Designing a minibinder for a ribosome hibernation promoting factor

The target is a ribosome hibernation promoting factor from Opitutaceae, or possibly one domain of it.

Target sequence: MTQSKNPTDPATKLIIRGVHVELTDALRQAVEHKAERLLRHNDYIVRIRIDLEVDKTKDINHKFIAKGHIEIGGPDLIASVSSEDCYKSIDLLVDKLDRLLERRHGLRKDKRNHPHATDLDTALPKT

Starting binder: NKKKKKKIKIMIRFIDYMISYVYEQLTSMDDDDDDDDAYLKKMILIQLLKYLRYQSDYLEALD

This is the structural model for those sequences.
Amino acid sequence: MTQSKNPTDPATKLIIRGVHVELTDALRQAVEHKAERLLRHNDYIVRIRIDLEVDKTKDINHKFIAKGHIEIGGPDLIASVSSEDCYKSIDLLVDKLDRLLERRHGLRKDKRNHPHATDLDTALPKT
Amino acid sequence: NKKKKKKIKIMIRFIDYMISYVYEQLTSMDDDDDDDDAYLKKMILIQLLKYLRYQSDYLEALD
């Protein structure tokens, strides 16, 4: 039932910081919810660090910055995005990190041979 | 000690500034880094980022 002590626990792998942004419970939960997908699909992730920032020197379309740093086997993954809304920046960041993770693995596991994947997705990787 | 805590807060501000700078350097480098010099620079910047984050975490715990 418990066991948040495990290093593989998602709560221990995700570190969130606010820079000039108040890190409310709602904002923290939004990041945790969206980042959970990354952790669920990639057990080899050691740590995800996400920085949320406001840069008042930029125009409104680039004011809210989300920065990501994934520690994983092999070289670390780094991404930064910006937009007019903090929650939008979180979405864009998670999407970009997801793409970087796919690229890291997709060079060897790019199998688009599942045009009709009606089976349980817990099946073995066969071809 | 008020002097010690003030020094810690100043150090945290500088480290956070340096972290932001390193992020901007890393993200401004193109993803097409076939160049050995670009790859080495990227690896060095990533190690610097990890060091800066470790120092920031340590100082935050002292504050």

All structures and binding effects described here are computed predictions, not measurements.

1. In the binder's first helix, Y23 packs against target K67, G68 and I78, and L26 also rests on I78. Could Y23Q with L26Q cost the binder some of its grip? Yes, the predicted grip loosens, and no reliable binding pose emerges. Polar glutamines probably cover the hydrophobic I78 poorly, though either substitution could be responsible. The starting design remains the running best.

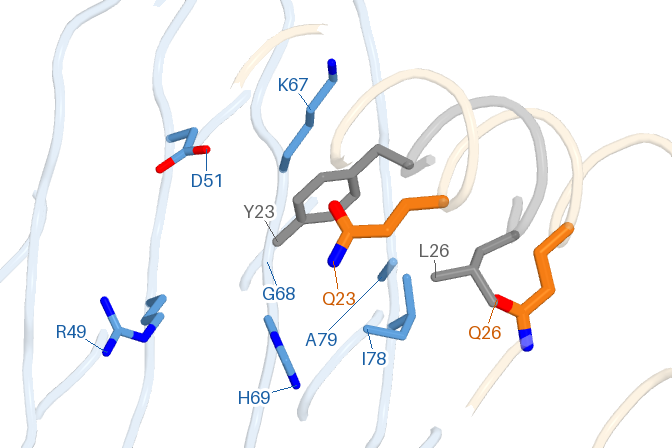
Y23Q and L26Q are overlaid on the earlier pose near target K67, G68 and I78, with old side chains gray, new ones orange and target residues blue. Dashes in these pictures mark polar contacts in a single prediction; a bond that most other predictions lack is treated as absent in the text.

2. Binder Y23 covers target K67, G68 and I78, while I46, in the second helix, touches target D76. Should a variant with Y23N and I46V bind worse than the running best? Yes, it is predicted to bind worse, and its position on the target is uncertain. Both side chains shrink, so lost packing is a plausible cause.

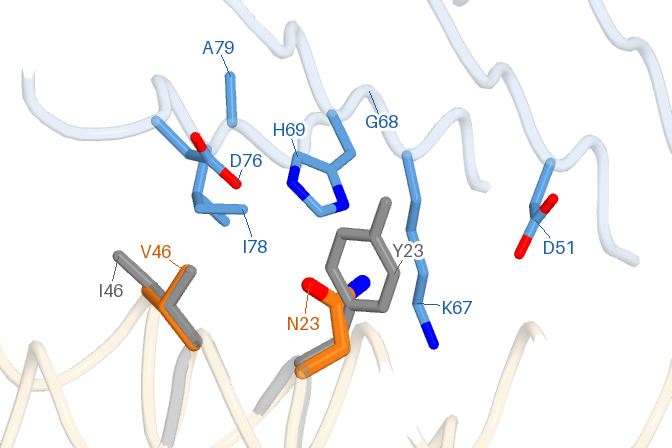
Y23N and I46V are overlaid on the earlier pose near target K67, D76 and I78.

3. Binder L26 contacts target I78. Binder R53, in the second helix, forms a salt bridge with target D51 but lies against target R49 and near R17, both positive like itself. Is L26E with R53K an upgrade for binding? No, it is a predicted downgrade, with no dependable pose. Glutamate may be unwelcome beside I78, and lysine would leave the crowding of positive charges unresolved.

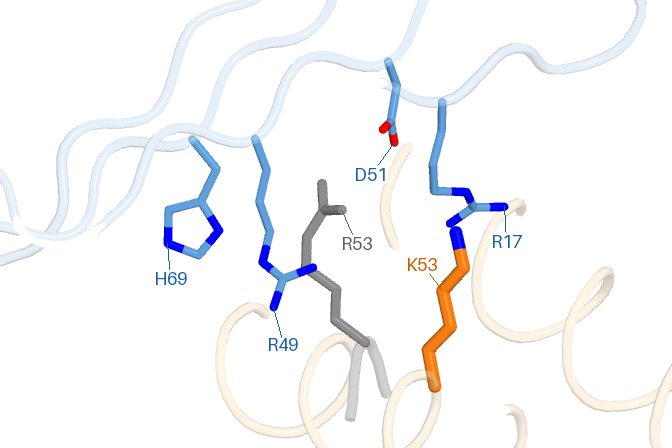
R53K is overlaid on the earlier pose among target R17, R49, D51 and H69.

4. Along the binder's second helix, I46 packs on target D76 and D57 forms a salt bridge with target R49. Could I46Y with D57Q weaken the binder's hold? Yes, the modelled hold weakens, and the binder cannot be placed with confidence. Glutamine gives up the charge that pairs with R49, and tyrosine may be too bulky, but their effects cannot be separated.

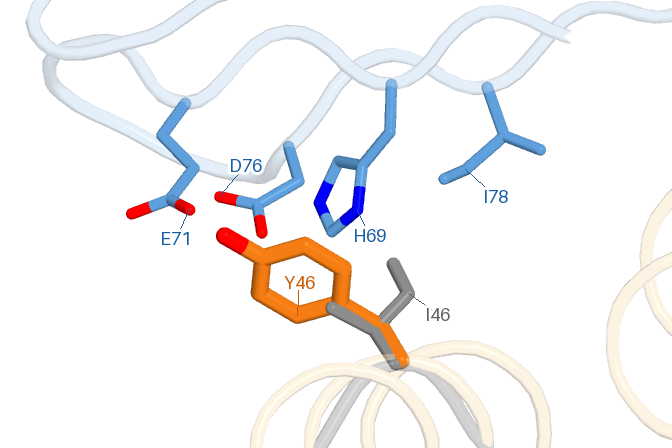
I46Y is overlaid on the earlier pose near target H69, E71, D76 and I78.

5. Binder Y23 lies over target K67, G68 and I78, and binder L49, in the second helix, meets target H69. Should we expect Y23L with L49I to bind worse than the running best? Yes, the prediction is worse and gives no trustworthy pose. Both replacements are hydrophobic, which suggests that shape matters too: leucine lacks a flat ring, and isoleucine branches closer to the backbone.

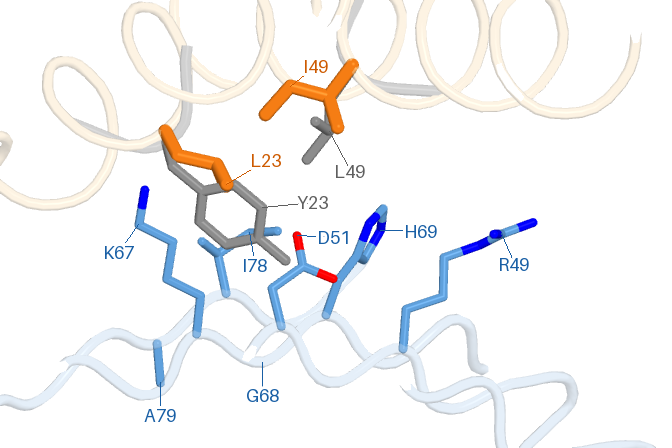
Y23L and L49I are overlaid on the earlier pose near target K67, G68, H69 and I78.

6. Binder Y23 packs on target K67, G68 and I78, while D31, in the binder's loop, forms a salt bridge with target R103. Is Y23F with D31E an upgrade? No, it is predicted to be a sideways move, and neither substitution is kept. F23 retains the packing and also reaches target S80, and E31 preserves the salt bridge. The ring at 23 seems to matter more than its hydroxyl.

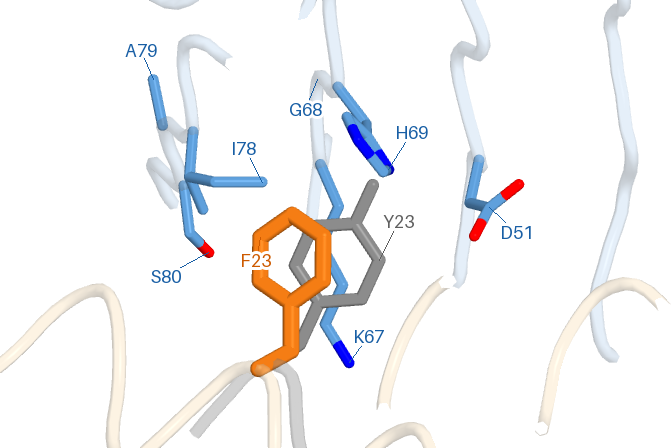
Y23F is shown with target K67, G68, I78 and S80.

7. In the binder's first helix, D16 forms a salt bridge with target R17, and L26 sits against target I78. Could D16Y with L26F cost the binder some grip? Yes, the computed grip loosens, and no convincing pose is found. The salt bridge is no longer possible, and either new ring might crowd the interface.

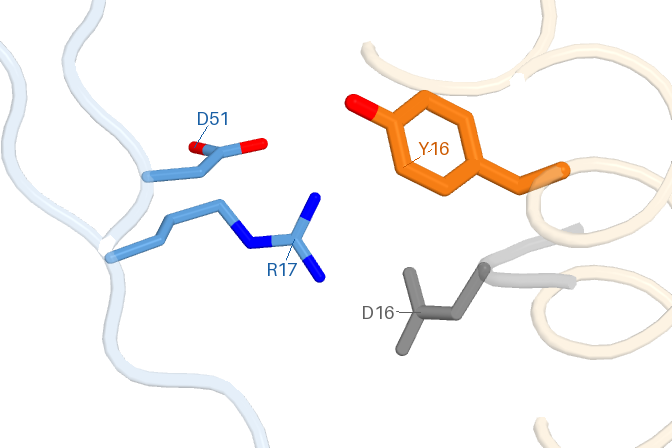
D16Y is overlaid on the earlier pose beside target R17 and D51.

8. Binder D16 pairs with target R17, and binder R53 pairs with target D51 while close to target R17 and R49. Should D16W with R53K bind worse than the running best? Yes, weaker binding is predicted, with the pose left in doubt. A large ring may fit poorly at 16, and position 53 stays positive beside the target's arginines.

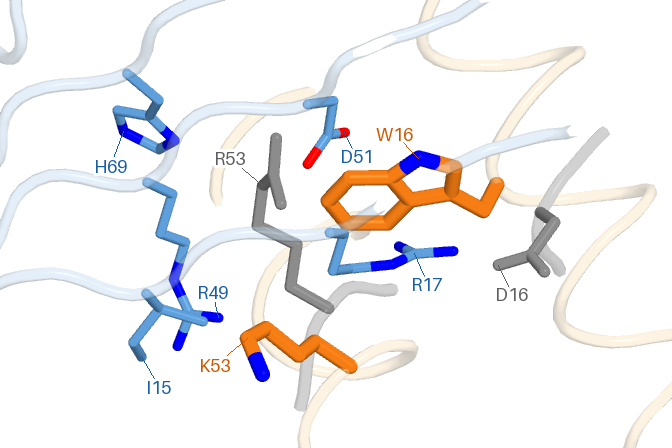
D16W and R53K are overlaid on the earlier pose near target R17, R49 and D51.

9. Binder D16 makes its salt bridge with target R17. Is D16Y alone an upgrade over the running best? No, it is a predicted downgrade, again without a reliable pose. This substitution therefore does harm even without L26F, perhaps through added bulk, lost charge or both.

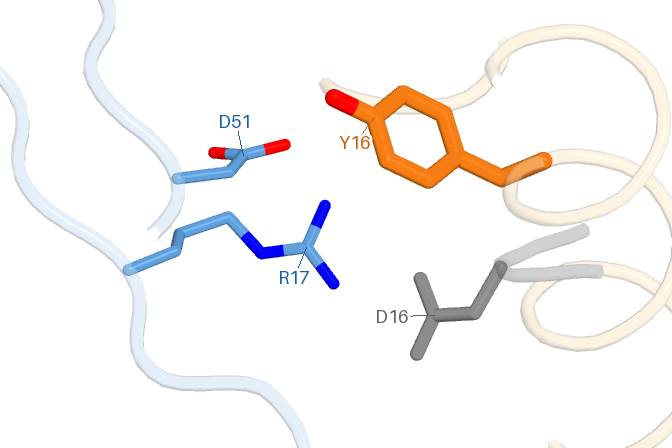
D16Y alone is overlaid on the earlier pose next to target R17 and D51.

10. The binder's loop residue D31 forms a salt bridge with target R103, and its second-helix K50 forms one with target D76. Could D31P with K50R loosen the grip? No, the predicted grip tightens greatly, and this variant becomes the running best. R50 keeps the bridge to D76 and also packs on target E71, while P31 only grazes R103. Binder L49 gains contact with target I78, and binder T27 loses target S80. Arginine's broad charged tip may suit this acidic patch, and proline may stiffen the loop, but neither can be credited alone.

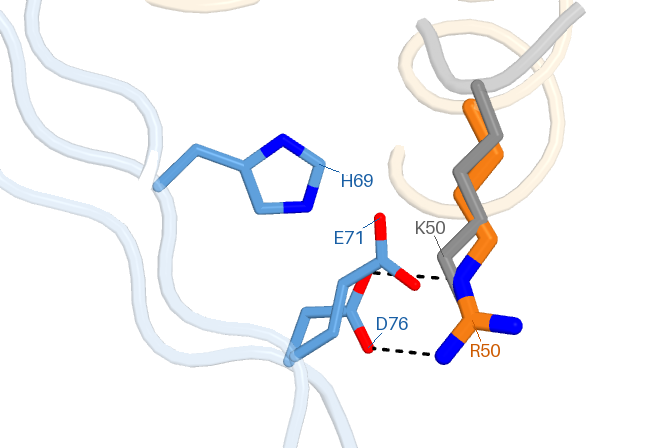
K50R is shown with target H69, E71 and D76.

11. Binder D16 still pairs with target R17. Should the D16E variant bind worse than the running best? Yes, it is predicted to bind far worse. The salt bridge survives and binder R53 gains a hydrogen bond to target H69, but binder Y23 and L49 lose their packing on target A79 and I78, respectively. The longer side chain may nudge the helices out of place, so keeping the charge is apparently not enough.

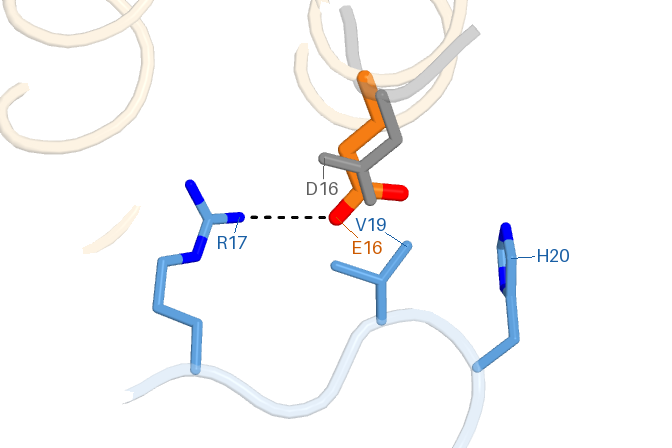
D16E is shown beside target R17, V19 and H20.

12. Binder L49 packs on target H69 and I78, and its neighbor R50 touches target E71 and pairs with D76. Is L49N with R50Q an upgrade? No, it is a large predicted downgrade, and the binder finds no settled placement. Removing a hydrophobic contact and a salt bridge together probably deprives the second helix of much of its support.

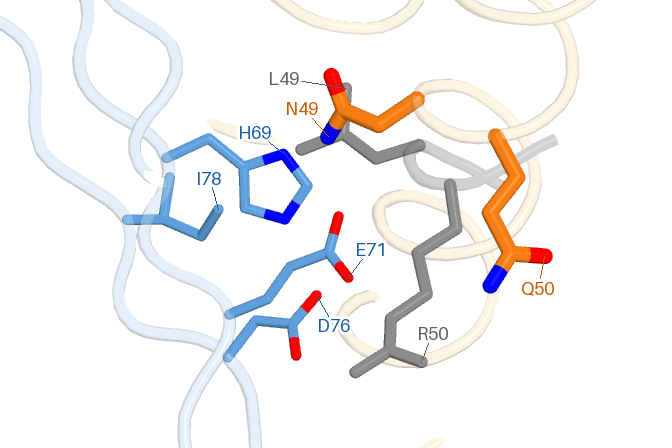
L49N and R50Q are overlaid on the earlier pose near target H69, E71, D76 and I78.

13. Binder R53 forms a salt bridge with target D51, packs on target R49 and is near the positive charges of both R49 and R17. Could R53E cost the binder some grip? No, the predicted grip tightens, and R53E joins D31P and K50R in the running best. The pose shifts, with E53 packing on target R49 and H69, forming a salt bridge to the first and a hydrogen bond to the second. Turning repulsion into attraction likely outweighs the costs: the D51 bridge goes, E53 lies near the negative target E71, and binder Y23 loses its packing on target A79 and a hydrogen bond to the backbone of G68.

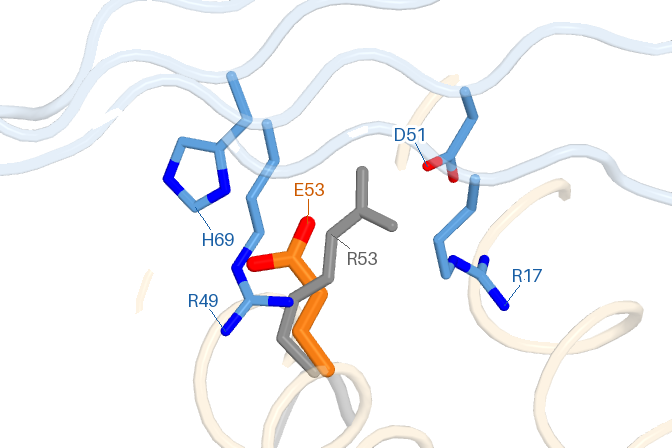
R53E is shown among target R17, R49, D51 and H69.

14. Binder S56, in the second helix, makes a hydrogen bond to target R17. Should S56A bind worse than the running best? Yes, far worse by prediction. The binder adopts a different pose, in which A56 rests on target R103. Alanine has no hydroxyl, so the lost hydrogen bond may have helped fix the binder's orientation.

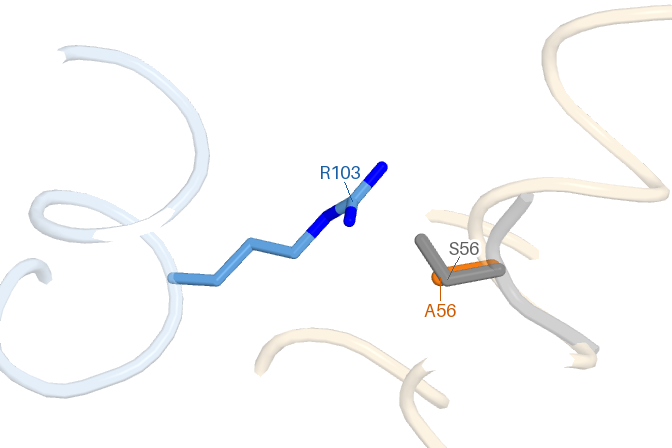
S56A is shown near target R103, with the old binder overlaid on the new pose.

15. Binder D16 pairs with target R17 and now also packs on V19. Is D16N an upgrade? No, it is a sideways move in predicted binding, so aspartate stays. N16 makes a hydrogen bond to R17 and keeps the V19 contact. Since glutamate and tyrosine fared poorly in earlier designs, a short polar side chain seems more important here than a negative charge.

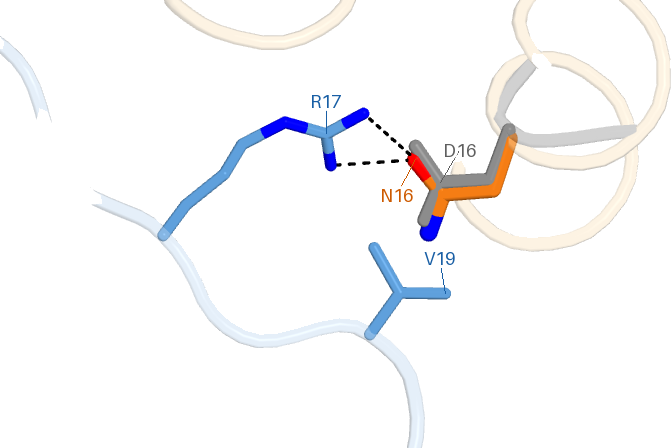
D16N is shown with target R17 and V19.

16. Binder L26 rests on target I78, and binder R50 contacts target E71 and forms a salt bridge with D76. Could L26I with R50Y weaken the hold? Yes, the modelled hold weakens sharply. The binder sits differently, with both new residues against target P75. Tyrosine cannot replace the salt bridge, which may explain the move, although the altered branching at 26 could contribute.

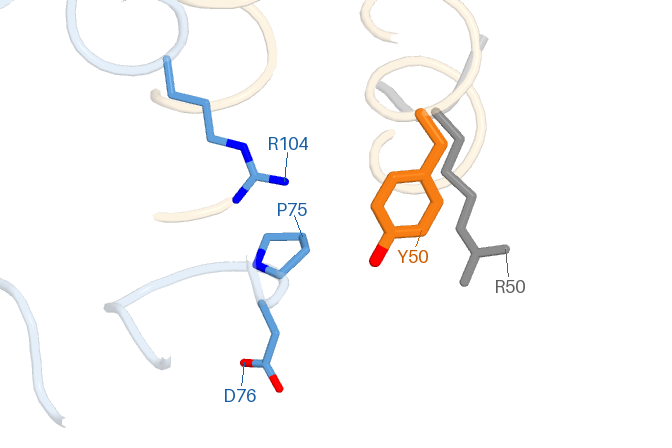
R50Y is shown near target P75, D76 and R104, with the old binder overlaid on the new pose.

17. Binder Y17, in the first helix, has no consistent contact with the target. Should Y17K bind worse than the running best? No, it is expected to bind about the same, and it is not adopted. K17 makes no lasting contact either, which probably explains the indifference.

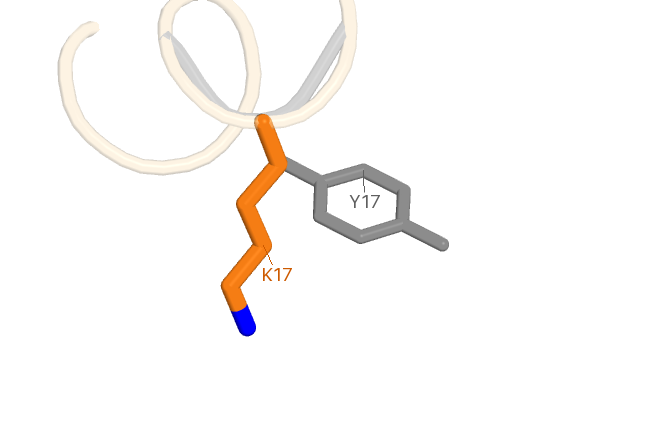
Y17K is shown with no target residue near enough to draw.

The best design overall is variant 13, carrying D31P, K50R and R53E. It has a confidently modelled interface and is predicted to bind far better than the starting design.

Final binder: NKKKKKKIKIMIRFIDYMISYVYEQLTSMDPDDDDDDAYLKKMILIQLLRYLEYQSDYLEALD

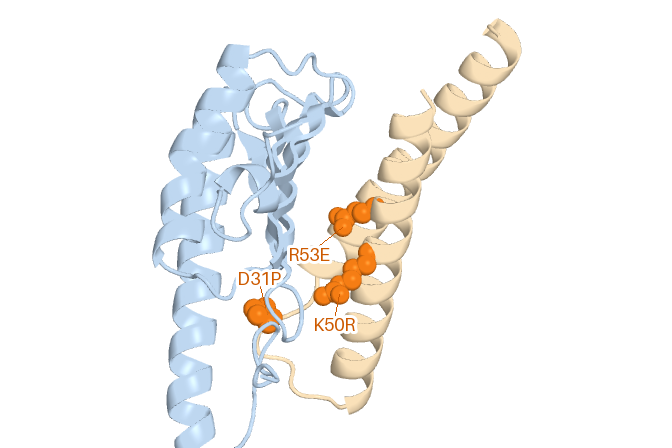
The final complex has the target in pale blue and the binder in pale orange, with side chains that differ from the start as orange spheres.

Against this target, the predictions favor two helices that combine close packing with matched charges. An aromatic ring at binder 23 covers target K67, G68 and I78, supported by binder L26 on I78 and L49 on H69. Variants with polar or reshaped side chains at these positions, apart from Y23F, fare worse, although each is tested only alongside another substitution.

Facing target R17 and R49, the predictions favor acidic or small polar groups: aspartate or asparagine at binder 16, glutamate at 53 and serine at 56, with binder D57 and E60 adding salt bridges. Target D76 and E71 suit a positive residue at binder 50, where arginine arrives together with the loop's P31. In the final model, binder D32 pairs with target R103, and binder 17 appears tolerant of change. The features to avoid are a longer or bulkier side chain at 16, a positive charge at 53, loss of the hydroxyl at 56 and, less certainly, loss of the charge at 50.